# Designing a minibinder against 4-oxalocrotonate tautomerase

The target is 4-oxalocrotonate tautomerase from Micrococcaceae.

Target sequence: MQTTIDLPIVVTATDRASMERQLDEAVGAALTHAMREGRQGILVTQHDHASFTVDLSDAVPFGLTRELKER

Starting binder sequence: SKLSKEELIEIGRKIAEEILKEVEKEEGGSDETYLVLWVLKKDIENAQSKEELEETLRRLKKVAPSSFRKDIIELIKEVAQ

Predicted starting complex, target first:
């Protein structure tokens, strides 16, 4: 069953306040998914200075959030 | 005995929050460094066990400004008890 928010969530922001607000919302949504399944952690990938994705990942232990910088 | 998991999490969250404020204010805040610290704060908030909390605090210690390392080390000791 999918919740009201689809993963991955794409975040595009150019100022820190907007970035934090959007990432906080995205991580909160991802956490809801993660807690339902109990299997995956949360991966925040930074693609560039203003672009991120938030998703569940088997590479991240359940209960943890990790960041990945592409380049 | 000692502090509960929830109390230890709150102490860690406050330390991480102060680190974020300091990094943003003093250094002009590298977006990369800020993101790492922000993610660590989220891990502290969401820790499900003292073991997870300890692991996260050790990662925080590695990236935090040196002025915060004593506070982090002391919290790690409390969590490990």

All structures and effects on binding described here are computed, and none has been tested by experiment.

1. Y34L/K42Y makes a poorer predicted binder than the starting design. In the binder's second helix, Y34 originally lies against target R16 and E20, hydrogen bonding to the latter, while K42 forms a salt bridge with target D24. The substitutions remove a ring at one position and a charge at the other. The variant cannot be placed reliably on the target, and the two effects cannot be separated. The start remains the working design.

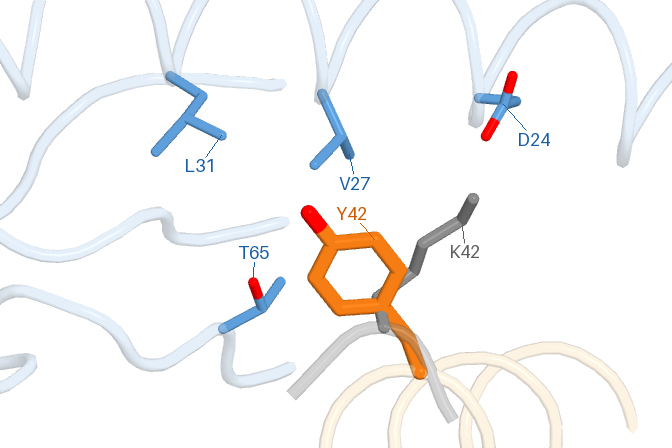
K42Y near target D24, V27, L31 and T65, with the old side chain in gray, the new one in orange and target residues in blue. Dashes in these pictures mark polar contacts in a single prediction; only those that persist from model to model count as bonds in the text.

2. W38M also gives a poorer predicted binder. Binder W38, in the same helix, covers target E20, L23, D24 and V27. With methionine, the binding position becomes uncertain. A flexible chain may be an inadequate replacement for a rigid aromatic face, and W38 stays.

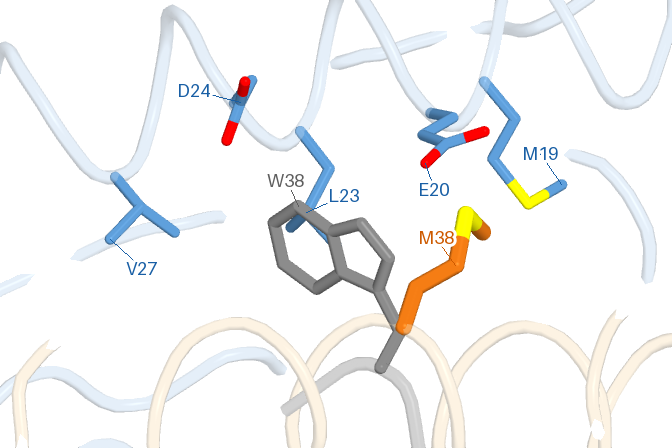
W38M beside target M19, E20, L23, D24 and V27.

3. V39T leaves predicted binding about the same. Binder V39 rests on T65 and R66 of a target strand. The similarly shaped threonine keeps T65 and adds a hydrogen bond to target E67, but the R66 contact is lost, as is that between binder W38 and target E20. These changes may offset one another, and valine is retained.

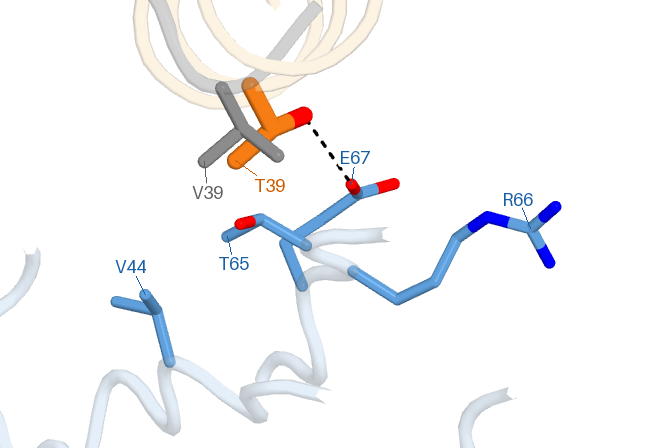
V39T with target V44, T65, R66 and E67.

4. With Y34S, the design is a poorer predicted binder. Serine has a hydroxyl, but is probably too short to reproduce tyrosine's contacts with target R16 and E20. No dependable binding arrangement emerges, and the working design is unchanged.

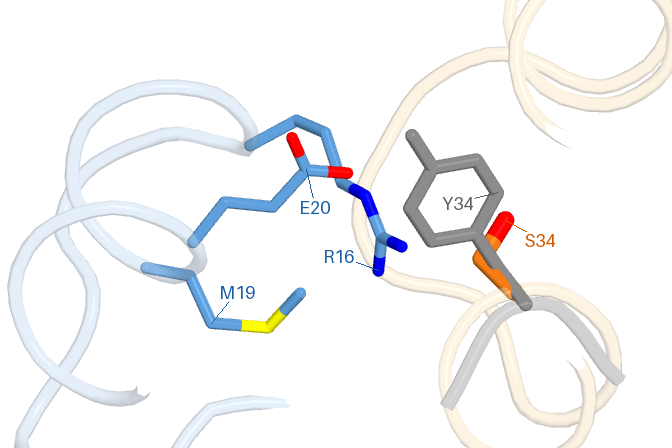
Y34S near target R16, M19 and E20.

5. Y34W produces a far better predicted binder. Tryptophan gives up the hydrogen bond to target E20, yet still lies against R16 and E20 and extends to M19 and L23. Broad nonpolar coverage of this target helix appears to be worth more than the polar bond. Binder K42 also gains contact with target V27, while binder E24 comes close to the similarly charged target E20. This variant becomes the working design.

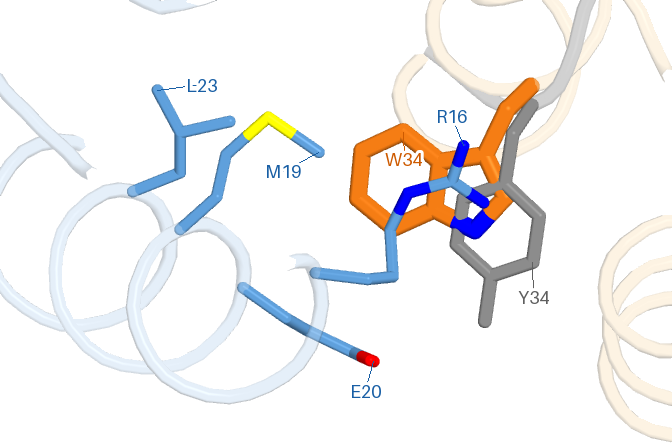
Y34W against target R16, M19, E20 and L23.

6. E32K is neither a better nor a poorer predicted binder. Binder E32, early in the second helix, forms a salt bridge with target K69, whereas lysine only grazes that residue. Since even reversing the charge has little effect, the bridge probably contributes little. E32 is kept.

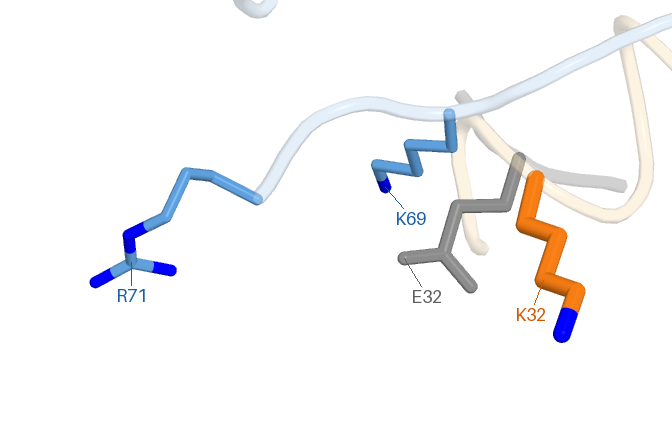
E32K near target K69 and R71.

7. W38F yields a better predicted binder. In the working design, W38 contacts target L23, D24 and V27, and phenylalanine does likewise. Elsewhere, binder V39 gains target E67 and binder N46 gains target L31, although binder E45 approaches the negative charge of target D24. The smaller ring may let the helix settle more closely while preserving the aromatic face that methionine lacked. F38 is carried forward.

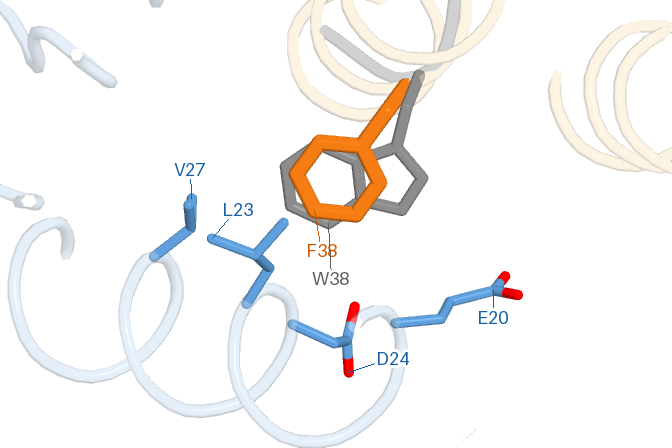
W38F beside target E20, L23, D24 and V27.

8. K42N makes a far poorer predicted binder. Binder K42 both pairs with target D24 and lies against V27. The shorter, neutral asparagine keeps only the V27 contact. Although the potentially repulsive approach of binder E45 to target D24 also disappears, the lost salt bridge seems to matter much more. Lysine stays.

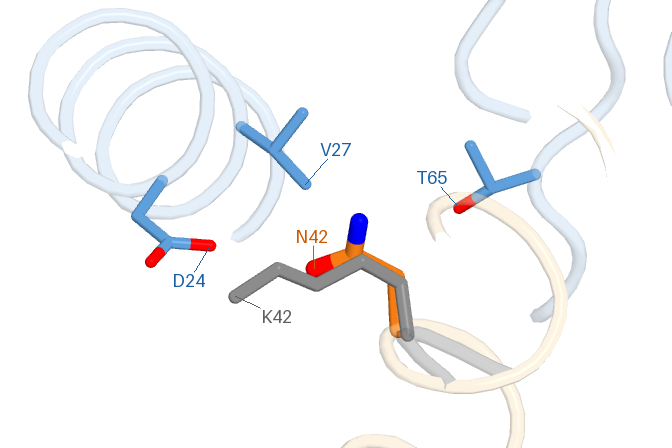
K42N with target D24, V27 and T65.

9. K42R/N46S is a far poorer predicted binder as well. Arginine preserves the salt bridge to target D24 and the contact with V27. One helical turn along, serine loses asparagine's contact with target L31 and merely brushes G63. That loss or the bulkier head of arginine could be responsible, but the paired substitutions cannot distinguish them. Neither is adopted.

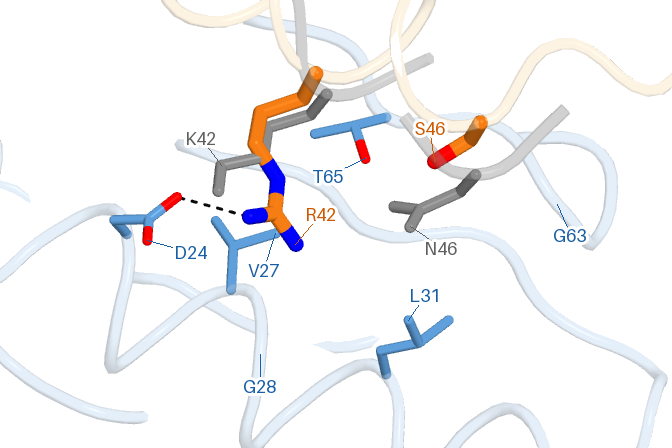
K42R/N46S among target D24, V27, G28, L31, G63 and T65.

10. For E32Q, predicted binding is essentially unchanged. Neutral glutamine loses the salt bridge and makes only marginal contact with target K69. Together with E32K, this suggests that the binder does not need a negative charge here. The working design keeps E32.

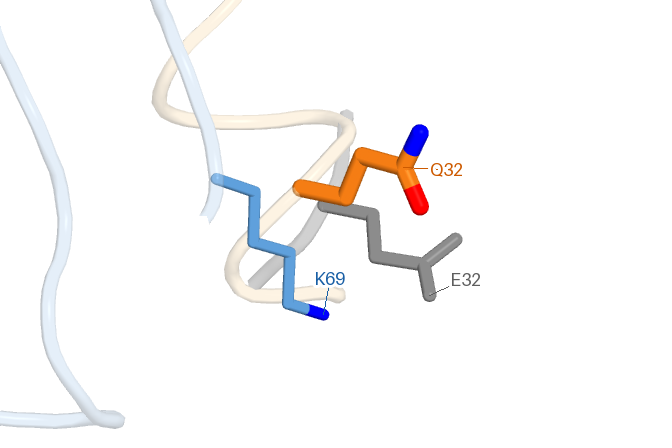
E32Q near target K69.

11. V36K is a comparable predicted binder to the working design. Valine and lysine at this second-helix position both rest against target E67. The opposite charges could attract, but no salt bridge appears in the model, which may explain the lack of benefit. V36 remains.

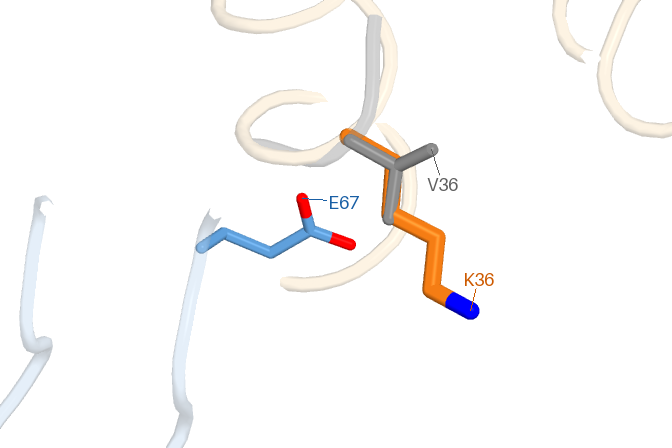
V36K beside target E67.

12. W34Q results in a far poorer predicted binder. It removes the large ring spanning target R16, M19, E20 and L23, and the complex can no longer be modeled with confidence. Glutamine can form hydrogen bonds, but the series at binder position 34 points to aromatic surface as the main requirement. Tryptophan is retained.

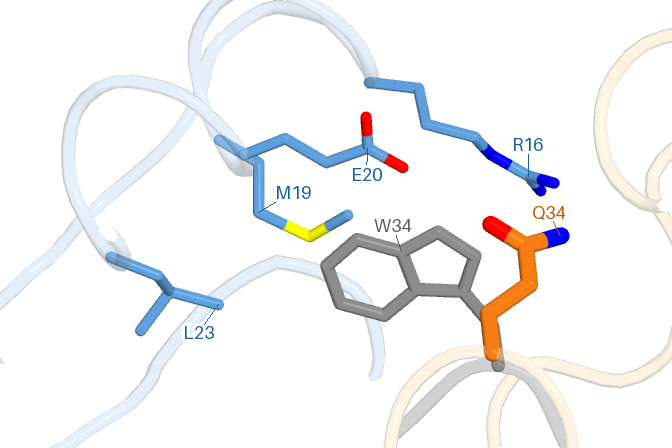
W34Q near target R16, M19, E20 and L23.

13. L35M gives a poorer predicted binder. Binder L35 lies against F52 and E67 in the target's strands, and methionine keeps both while also reaching V44. The contacts do not explain the decline, though branched leucine may fit with less cost in flexibility. L35 stays.

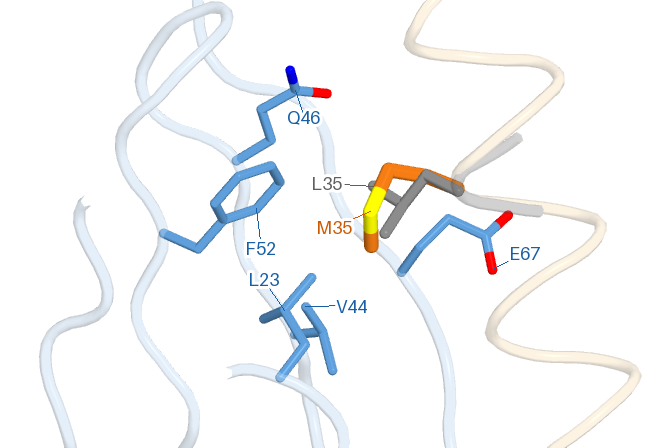
L35M with target L23, V44, Q46, F52 and E67.

14. With D43N/E52M, the design is a better predicted binder. At binder position 43, asparagine keeps the hydrogen bond to the backbone of target T65, packs against T65 instead of L64, and loses aspartate's salt bridge to R66. In the third helix, binder E52 had no consistent target contact, whereas methionine reaches G63 and L64. Binder F38 also gains target E20, while binder V39 loses E67. Added nonpolar contact may outweigh the lost bridge, but neither substitution can be credited alone. Both enter the working design.

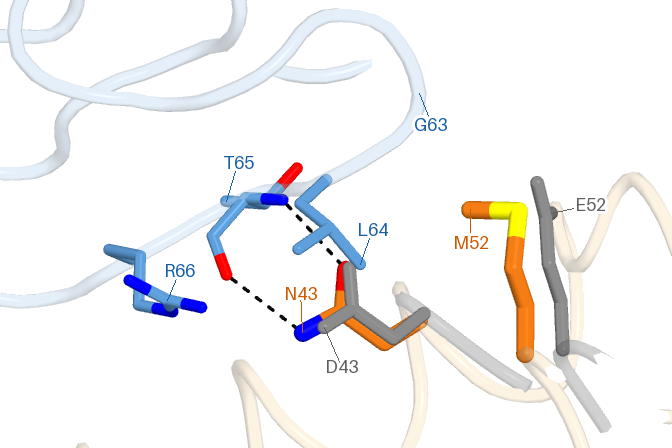
D43N/E52M beside target G63, L64, T65 and R66.

15. Q48L makes a better predicted binder. In the loop after the binder's second helix, glutamine contacts only target M35. Leucine adds F62 and G63, plausibly suiting this nonpolar patch better than an amide does.

The contacts shift elsewhere too. Binder L20 and V23 meet target E20, and binder E26 approaches the like charge of target D15. Binder E24, L35 and M52 lose their packing against target R16, F52 and L64, respectively. L48 is carried forward.

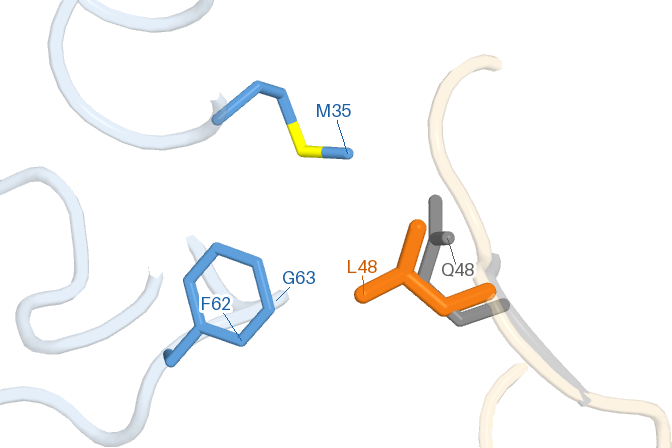
Q48L against target M35, F62 and G63.

16. E24D is a far poorer predicted binder. In the binder's first helix, E24 sits near the negative charge of target E20, while the shorter aspartate instead contacts target R16 and forms a salt bridge with it. That looks favorable locally, but binder L20 and V23 lose target E20, and binder E26 moves away from target D15. The helix may have shifted at the expense of its packing. E24 is retained.

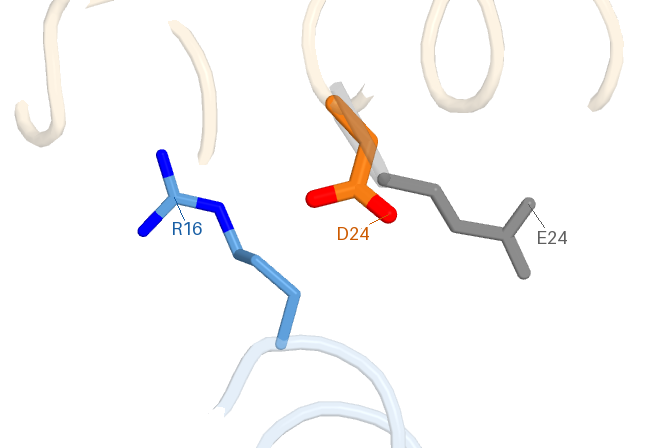
E24D near target R16, with the old binder superimposed on the new pose.

17. K25D leaves the design an equivalent predicted binder. Binder K25, in the loop after the first helix, scarcely meets target R16. D25 makes a backbone hydrogen bond to that residue, but no salt bridge. Binder E26 gains packing against target R16, and binder E32 and L35 gain contacts with target K69. These additions bring no evident advantage, and K25 stays.

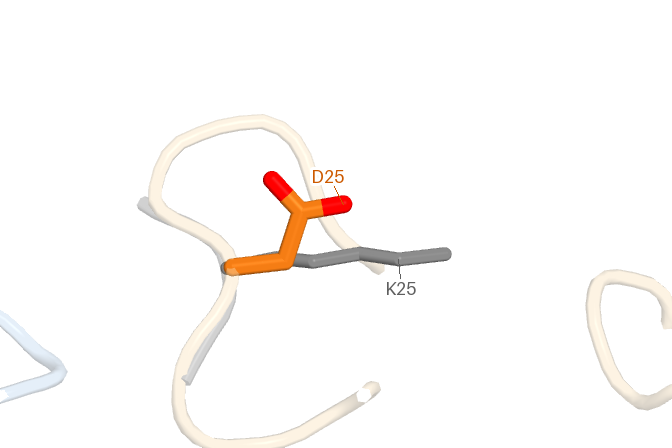
K25D, with no target residue close enough to be drawn.

The best design overall is variant 15, which carries Y34W/W38F/D43N/Q48L/E52M. It is a far better predicted binder than the start, and its interface is modeled with confidence.

Final binder sequence: SKLSKEELIEIGRKIAEEILKEVEKEEGGSDETWLVLFVLKKNIENALSKEMLEETLRRLKKVAPSSFRKDIIELIKEVAQ

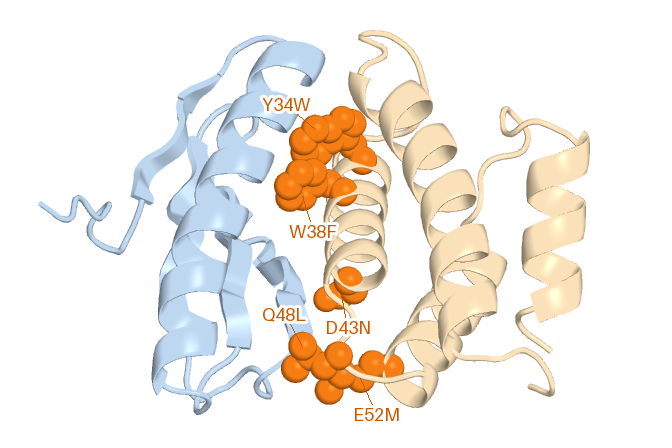
The final complex, with the target in pale blue, the binder in pale orange and side chains that differ from the start as orange spheres.

The predictions favor a binder helix that presents aromatic rings to the target helix running from R16 to V27. Binder position 34 does best with tryptophan, covering target R16, M19, E20 and L23, and position 38 with the more compact phenylalanine. Lysine is favored at 42, where it pairs with target D24 and lies against V27. Leucine suits binder position 35, facing the target's strands, and position 48, against target M35, F62 and G63. N43, which hydrogen bonds to the backbone of target T65, and M52 are supported only as a pair.

The final model also has salt bridges from binder D31 to target R16 and from binder K41 to target E20 and D24, though their importance was not probed. Binder positions 25, 32, 36 and 39 tolerate the substitutions tried. The predictions argue against nonaromatic residues at 34 or 38, methionine at 35, asparagine at 42, the combination K42R/N46S, and shortening binder E24 to aspartate. On this target, an added salt bridge or contact is not enough to predict a gain, and it has to be weighed against the packing of the whole interface.